Editing a helical minibinder against uroporphyrin-III C-methyltransferase

A protein surface that mixes exposed hydrocarbon with amides and charges poses a problem for a binder, which must cover the nonpolar groups without stranding the polar ones away from water. The site considered here, on a gammaproteobacterial uroporphyrin-III C-methyltransferase protein, was such a surface, built from helices, a short strand and adjoining loops.

The target sequence, possibly one domain of the protein, was: MDTDMRVLLVDRHSARLSTLRAVIEQAGFEVVDVLDEDADLYAAVDRHAPDAIVVGAESPSRDVLEDLATFGERYPKPLLMLSSKDDRRLMAQASEAGISAYVMEGLSPALVRSLVDVAMRQYQQMESLKRELAETRETLADRQVVNRAKCLLMERSAISEKQAYTRLRKTAMDRGLPLPEIARQLMVHAANE

The starting binder had 63 residues: MMSEEEVIRELARLSHRLAEAYLRGDREEFEKTEEEFERLAKENPEVAQQARFLMARLEALMR

Predicted complex (target, then binder):
Amino acid sequence: MDTDMRVLLVDRHSARLSTLRAVIEQAGFEVVDVLDEDADLYAAVDRHAPDAIVVGAESPSRDVLEDLATFGERYPKPLLMLSSKDDRRLMAQASEAGISAYVMEGLSPALVRSLVDVAMRQYQQMESLKRELAETRETLADRQVVNRAKCLLMERSAISEKQAYTRLRKTAMDRGLPLPEIARQLMVHAANE
Amino acid sequence: MMSEEEVIRELARLSHRLAEAYLRGDREEFEKTEEEFERLAKENPEVAQQARFLMARLEALMR
């Protein structure tokens, strides 16, 4: 094993923590701490710097999933859920909360290990794709509004595209605002006229 | 014969290709890859739960 993966375990039902710990240890992971729902998850992550966080959940509430989503946004570590249920709605909710793997209780230790390993590798790839998608959508919207503003100036002022663009750029420089913002302001004023 | 572990790795790789095809707007690659994903999942019902989870992750990305 070139890596000893260090795992933080969390379960709202403290009675299940020994069972959850056993499953994770049998899969070959090091358990650095075991927390119930009342513990300060952020402090434990800061102290132990785990590679992944495993949450045991038999039937997590919406509040629990929202807390995990908020945590995942702040701490870029894979979140894994271990559940006794094959529940399609719960899986969809866990996925939207940013859970990297949903693992059924009772799977063999080798399969649990494989699921965690896949989740770790895929975590970074998916985060990168999400950032690229968000940047693509934002960039496209900016280009569209600038293009609309250029067309408006060309039509109303009987000028070339190059002249319209130069005017938009000069206005953006004069006002200290980004070009798309000037274009948006122009489109709003034109709609009111 | 692929082990469950190998099937899960392949499903994960296919889901990543789906995300890439979606980002590029490559409808043909997306549909082809989706068919491969569904076929592999059907052939390996023991990992159906994990296949469902991977698709849920992709759907969340596409929103």
């Amino acid at each position: 094993m070139d890596t000893d993966m260090r795992v933080l375990l969390v379960d709202r039902h403290s009675a299940r923590l020994s069972t959850l710990r056993a499953v994770i240890e049998q899969a070959g992971f090091e358990v650095v701490d075991v927390l119930d729902e009342d513990a300060d998850l952020y402090a434990a992550v800061d102290r132990h710097a785990p590679d992944a966080i495993v949450v045991g959940a038999e039937s997590p509430s919406r509040d629990v999933l929202e807390d995990l989503a908020t945590f995942g946004e702040r701490y870029p570590k894979p979140l894994l859920m271990l559940s006794s249920k094959d529940d399609r709605r719960l899986m969809a909710q866990a996925s939207e909360a940013g859970i990297s793997a949903y693992v059924m209780e009772g799977l063999s230790p080798a399969l649990v290990r494989s699921l965690v390993d896949v989740a770790m590798r895929q975590y970074q790839q998916m985060e990168s794709l999400k950032r690229e998608l968000a940047e693509t959508r934002e960039t496209l919207a900016d280009r569209q509004v600038v293009n609309r503003a250029k067309c408006l100036l060309m039509e109303r002022s009987a000028i070339s595209e190059k002249q319209a663009y130069t005017r938009l750029r000069k206005t953006a420089m004069d006002r200290g605002l980004p070009l798309p913002e000037i274009a948006r302001q122009l489109m709003v004023h034109a709609a009111n006229e | 014969m692929m082990s469950e572990e190998e099937v899960i790795r392949e499903l994960a790789r296919l889901s990543h290709r789906l995300a890439e095809a979606y980002l590029r707007g490559d409808r043909e690659e997306f549909e082809k890859t989706e068919e491969e994903f569904e076929r592999l999942a059907k052939e390996n019902p023991e990992v159906a739960q994990q296949a469902r989870f991977l698709m849920a992750r992709l759907e969340a990305l596409m929103r």

All structures and outcomes were computed, and none was measured experimentally. Each design was made from the best binder so far, called the template, and its edits were carried forward only if it became the new template. Edited residues always belonged to the binder.

The first design had isoleucine in place of Ala19 in helix 1, with asparagine in place of Gln49 and tyrosine in place of Phe53 in helix 3. The starting binder could not be placed reliably on the target, so its contacts were unknown. These edits weakened predicted binding. The variant's placement was also uncertain, leaving no structural explanation.

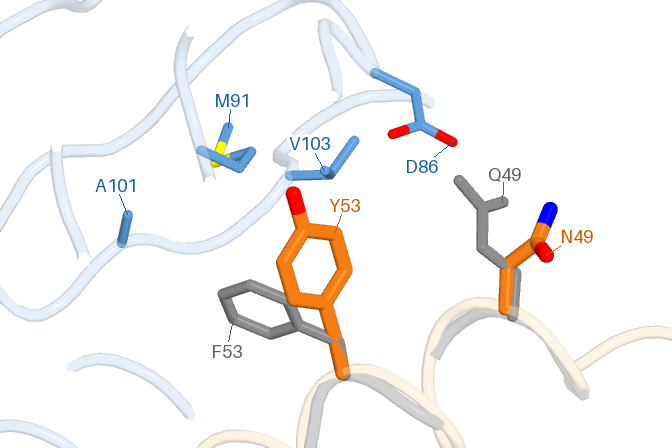
Tyrosine in place of Phe53 and asparagine in place of Gln49 near target Asp86, Met91 and Val103, with the old binder laid onto the new pose (old side chains gray, new ones orange, target residues blue). Only one of the repeated predictions is pictured each time, with dashes for its possible hydrogen bonds; the description keeps to bonds found in a majority of the models.

The next design combined tryptophan in place of Arg52, tyrosine in place of Phe53 and tryptophan in place of the terminal Arg63, again with no known contacts to start from. With these edits, the binder was predicted to hold the target more loosely. No dependable binding mode emerged, and no single edit could be blamed.

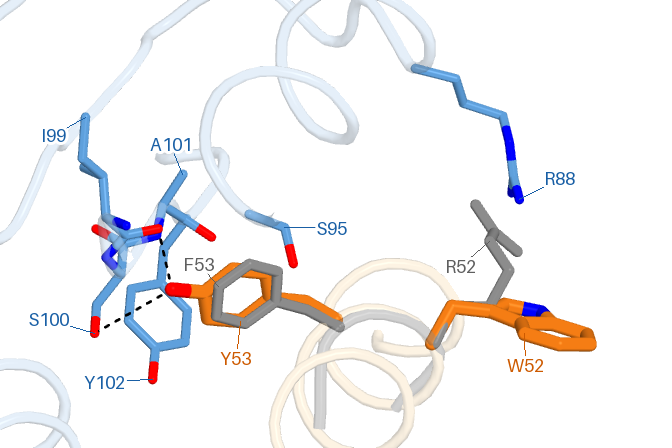
Tyrosine in place of Phe53 and tryptophan in place of Arg52 near target Arg88, Ser95 and Tyr102, with the old binder laid onto the new pose.

Isoleucine in place of Leu23 in helix 1 was then paired with tyrosine in place of Ala56 in helix 3, both positions without assignable partners. The pair improved predicted binding and gave a new template with a defined position on the target. Binder Ile23 lay against target Leu129, Glu132 and Leu133, while binder Tyr56 covered target Met91 and Ala92 and hydrogen-bonded through its backbone to Ser95. Nonpolar contact at two separate patches may have fixed the orientation, although neither edit was tested alone.

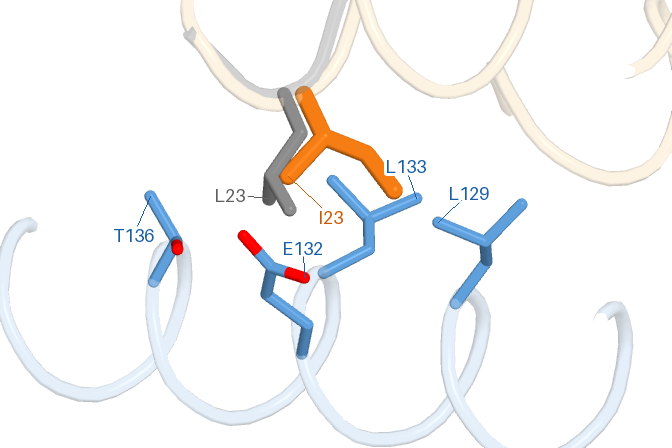
Isoleucine in place of Leu23, beside target Leu129, Glu132 and Leu133.

Phenylalanine in place of Gln50, in helix 3, removed an amide that touched target Leu115 and hydrogen-bonded to the backbone of target Tyr102. Predicted binding after this edit was stronger, and the design became the template. The ring nestled among target Val103, Leu115, Val118 and Ala119, and burying these aliphatic groups probably repaid the lost hydrogen bond. The binder also shifted, trading several helix 1 contacts for others, including a hydrogen bond from its His16 to target Gln125.

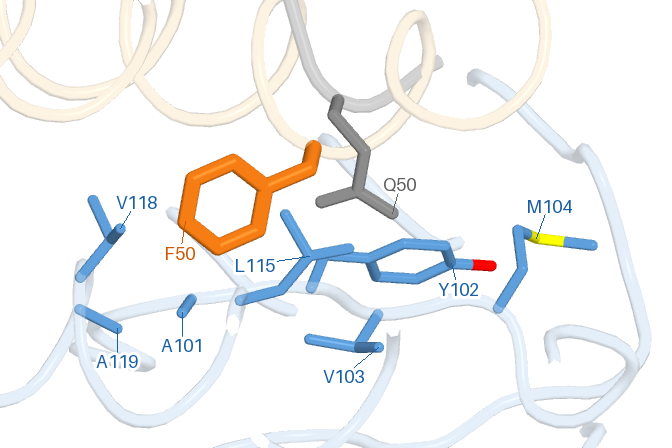
Phenylalanine in place of Gln50, among target Val103, Leu115, Val118 and Ala119.

Methionine in place of Phe50 offered the same aliphatic patch a flexible chain instead of a ring. This variant underperformed the template in predicted binding. Methionine still reached target Leu115 and Ala119 but no longer Val103 or Val118, and binder Phe53 lost contact with target Met91. Nonpolar character alone was apparently insufficient, with the broad, rigid ring filling the space better than either methionine or glutamine.

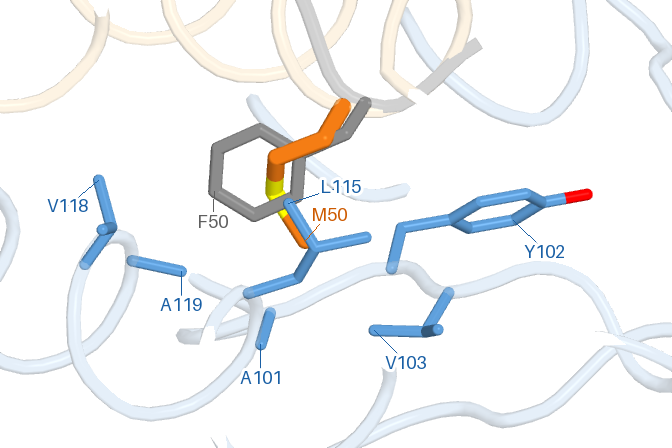
Methionine in place of Phe50, with target Val103, Leu115, Val118 and Ala119.

Leucine in place of Phe53 altered a residue that lay between target Met91, Ala94 and Ser95 on a helix and the stretch from Ile99 to Tyr102. The edit greatly weakened predicted binding, and the binder could no longer be positioned with confidence. A branched side chain probably could not reproduce the fit of a flat ring between these segments.

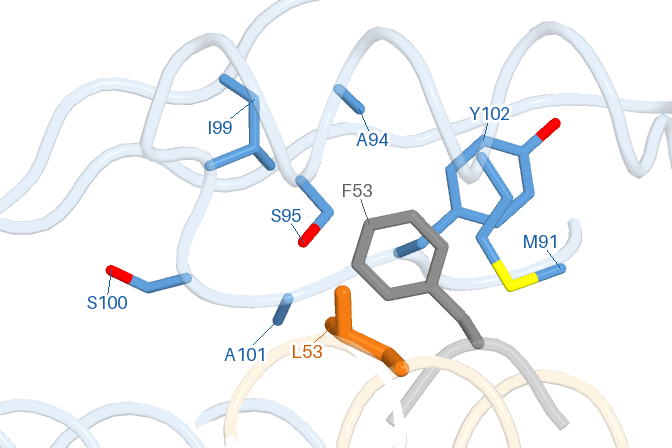
Leucine in place of Phe53, with target Met91, Ala94, Ile99 and Tyr102.

Another design carried tyrosine in place of Arg9, methionine in place of Ala19 and lysine in place of Arg57. Arg9 had no consistent partner, Ala19 touched target Met126, and Arg57 touched target Ser100 and hydrogen-bonded to the backbone of Ile99. Once these edits were made, the binder was predicted to bind more tightly, and it became the template. Met19 spanned target Gln122, Gln125 and Met126, Lys57 kept only the Ser100 contact, and Tyr9 found no lasting partner. The longer reach of methionine was a plausible contributor, but its effect was not isolated.

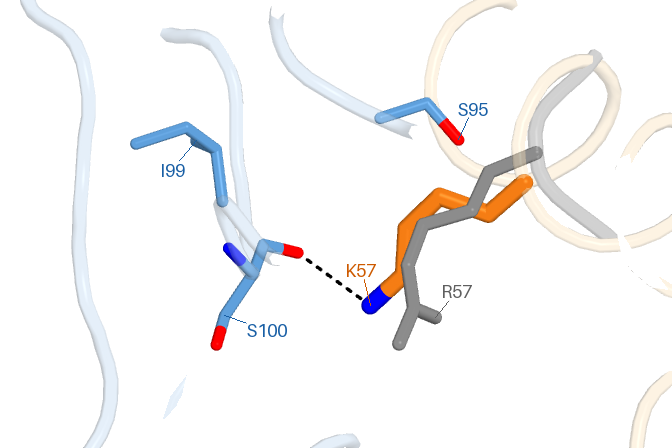
Lysine in place of Arg57, near target Ser95, Ile99 and Ser100.

Lysine in place of Arg24, which then had no regular contact, was tried with glutamine in place of Lys57, which touched target Ser100. The combination weakened predicted binding. Lys24 remained unengaged, while Gln57 restored the hydrogen bond to the backbone of target Ile99, so that bond did not ensure a better design. Lost positive charge or small rearrangements along helix 1 might have mattered, but the contacts did not settle the cause.

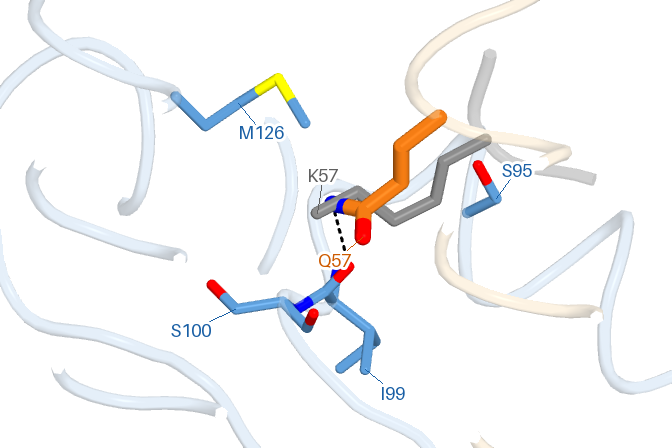
Glutamine in place of Lys57, near target Ser95, Ile99 and Ser100.

Lysine in place of Leu11 changed a helix 1 residue that only grazed target Leu115. Predicted binding afterwards was far weaker, and no reliable complex was obtained. So slight a contact hardly explained the loss. Leucine may have supported the binder's own helix packing, or a charge may have been poorly tolerated beside the nonpolar patch.

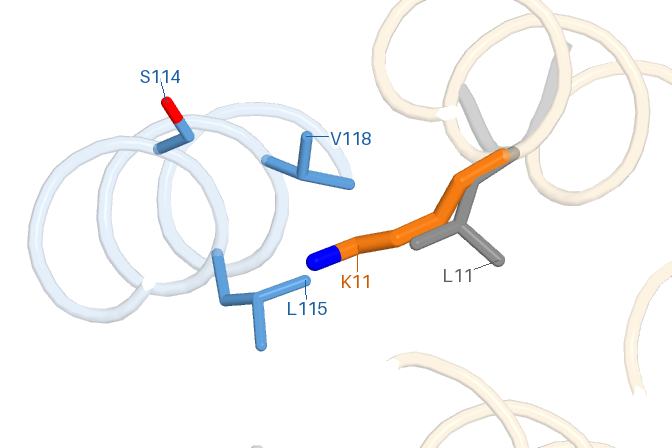
Lysine in place of Leu11 near target Ser114, Leu115 and Val118, with the variant laid onto the template's pose.

Tryptophan in place of Glu4, leucine in place of Ala12 and glutamine in place of Tyr56 changed residues that touched target Leu111, Val118 and Met91, respectively. The variant's modelled binding fell far below the template's, and its placement became uncertain. Leucine may have crowded a gap suited to alanine, and glutamine removed an aromatic partner for target Met91, but the three effects could not be separated.

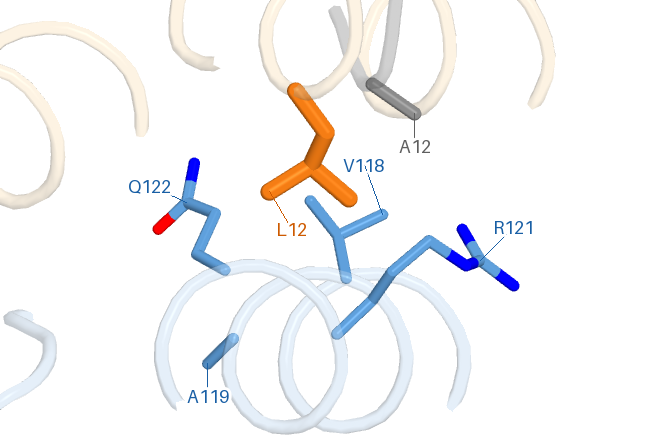
Leucine in place of Ala12 near target Val118, Arg121 and Gln122, with the variant laid onto the template's pose.

Serine in place of Phe53 removed the ring lodged between the target's Met91 helix and its Ile99 to Tyr102 segment. This edit weakened predicted binding. Serine retained only target Ala101 and Tyr102, adding a hydrogen bond to the latter's backbone. That bond might explain why serine cost less than leucine had, although neither appeared to replace the ring's extensive packing.

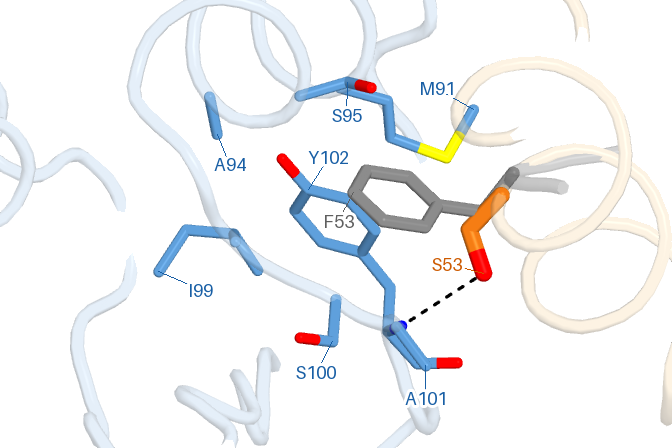
Serine in place of Phe53, with target Met91, Ser95, Ala101 and Tyr102.

Phenylalanine in place of Tyr22 deleted a hydroxyl from a helix 1 residue that had no persistent target contact in this template. With the edit, the binder was expected to bind more tightly, and it became the template. Phe22 made no persistent contact either, so the interface did not explain the gain. An effect on the binder's own packing was possible.

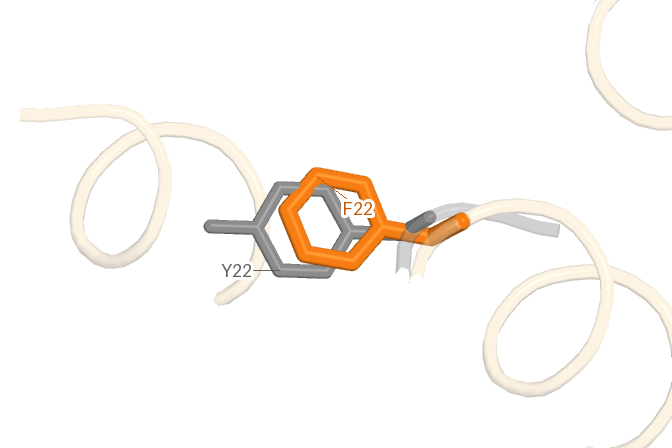
Phenylalanine in place of Tyr22, with no target residue near enough to draw.

Aspartate in place of Leu58 put a carboxylate where helix 3 brushed target Met126. The edit sharply weakened predicted binding. Aspartate made similarly marginal contact, but helix 1 contacts changed, and binder Ser15 lost its hydrogen bond to target Gln122. Aspartate is a poor helix former and costly to bury, so it may have disturbed how the binder's helices sat together.

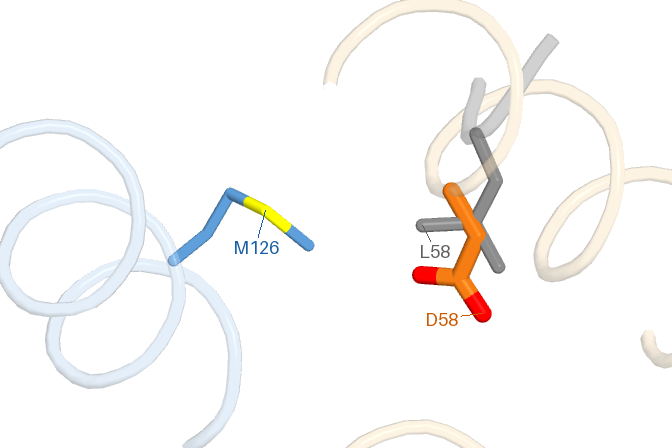
Aspartate in place of Leu58, beside target Met126.

Glutamate in place of Arg52 was combined with histidine in place of Tyr56. Arg52 had formed a salt bridge with target Asp86 while lying against Met91 and the like-charged Arg88, and Tyr56 had covered target Met91 and Ala92. Computed binding after these edits was much weaker. Glu52 paired with target Arg88 instead and still touched Met91, while His56 kept only Ala92. The new salt bridge apparently did not offset the losses, which included the Asp86 pairing and the aromatic cover on Met91, though either edit could have been responsible.

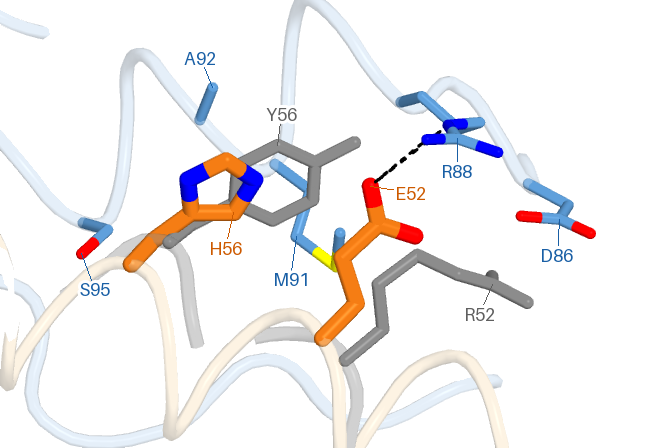
Glutamate in place of Arg52 and histidine in place of Tyr56, near target Asp86, Arg88, Met91 and Ala92.

A further design had tryptophan in place of Glu4, leucine in place of Gln49 and tyrosine in place of Arg52. Glu4 had touched target Leu111, while Gln49 and Arg52 had engaged target Asp86 through a hydrogen bond and a salt bridge. The variant underperformed the template in predicted binding. Trp4 lay on target Ala110 and Leu111, Leu49 met target Asp86, Tyr102 and Met104, and Tyr52 scarcely reached Met91. Depriving Asp86 of both polar partners was a likely cost, although two salt bridges elsewhere also disappeared.

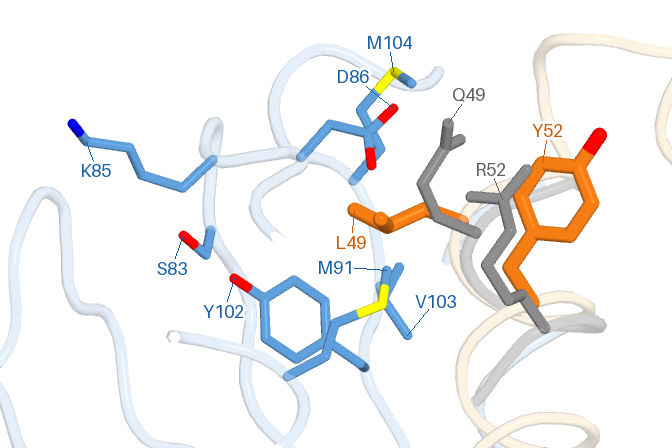
Leucine in place of Gln49 and tyrosine in place of Arg52, near target Asp86, Met91, Tyr102 and Met104.

Glycine in place of Glu4, which rested on target Leu111, was paired with methionine in place of Leu54, which lightly touched target Gln122. These edits greatly weakened predicted binding. Met54 made fuller contact with Gln122, but Gly4 nearly lost Leu111, and binder Ser15 and Phe50 parted from target Gln122 and Val103, respectively. Glycine may have loosened the start of helix 1, or methionine may have displaced its neighbors.

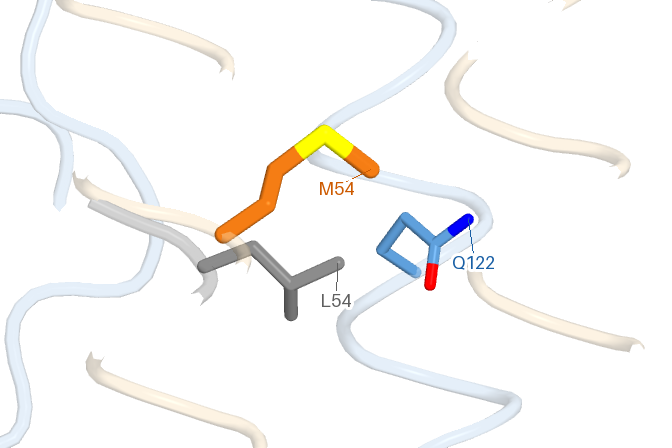
Methionine in place of Leu54, beside target Gln122.

The best design overall was the template that introduced Phe22, which also carried Tyr9, Met19, Ile23, Phe50, Tyr56 and Lys57 from earlier edits. Its predicted binding far exceeded that of the starting binder, and its interface was modelled with confidence.

Its sequence was: MMSEEEVIYELARLSHRLMEAFIRGDREEFEKTEEEFERLAKENPEVAQFARFLMYKLEALMR

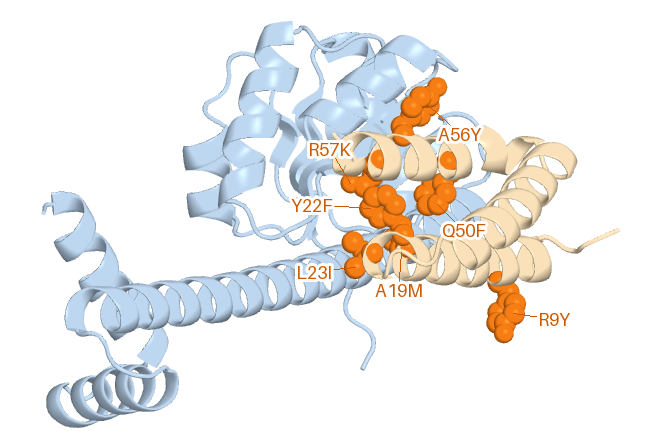
The whole final complex, with the target pale blue, the binder pale orange and side chains that differ from the start as orange spheres.

The predictions favored a binder anchored by two phenylalanines on helix 3, with Phe50 on target Val103, Leu115, Val118 and Ala119, and Phe53 between target Met91 and the Ile99 to Tyr102 segment. Single edits supported both choices, as well as phenylalanine at binder position 22, outside the direct interface. Evidence from combined edits was consistent with an aromatic residue at 56 over target Met91, a hydrogen-bond donor at 49 and a positive charge at 52 facing target Asp86, and nonpolar residues at 19 and 23 against target Met126 and Leu129. The favored binder also kept a small Ala12 opposite target Val118, hydrogen bonds from Ser15 and His16 to target Gln122 and Gln125, and salt bridges from Arg24 and Arg63 to target Glu132 and Glu96. The predictions disfavored nonaromatic replacements for either anchor, the charges tried in place of binder Leu11 and Leu58, and, less certainly, edits that took polar partners away from target Asp86.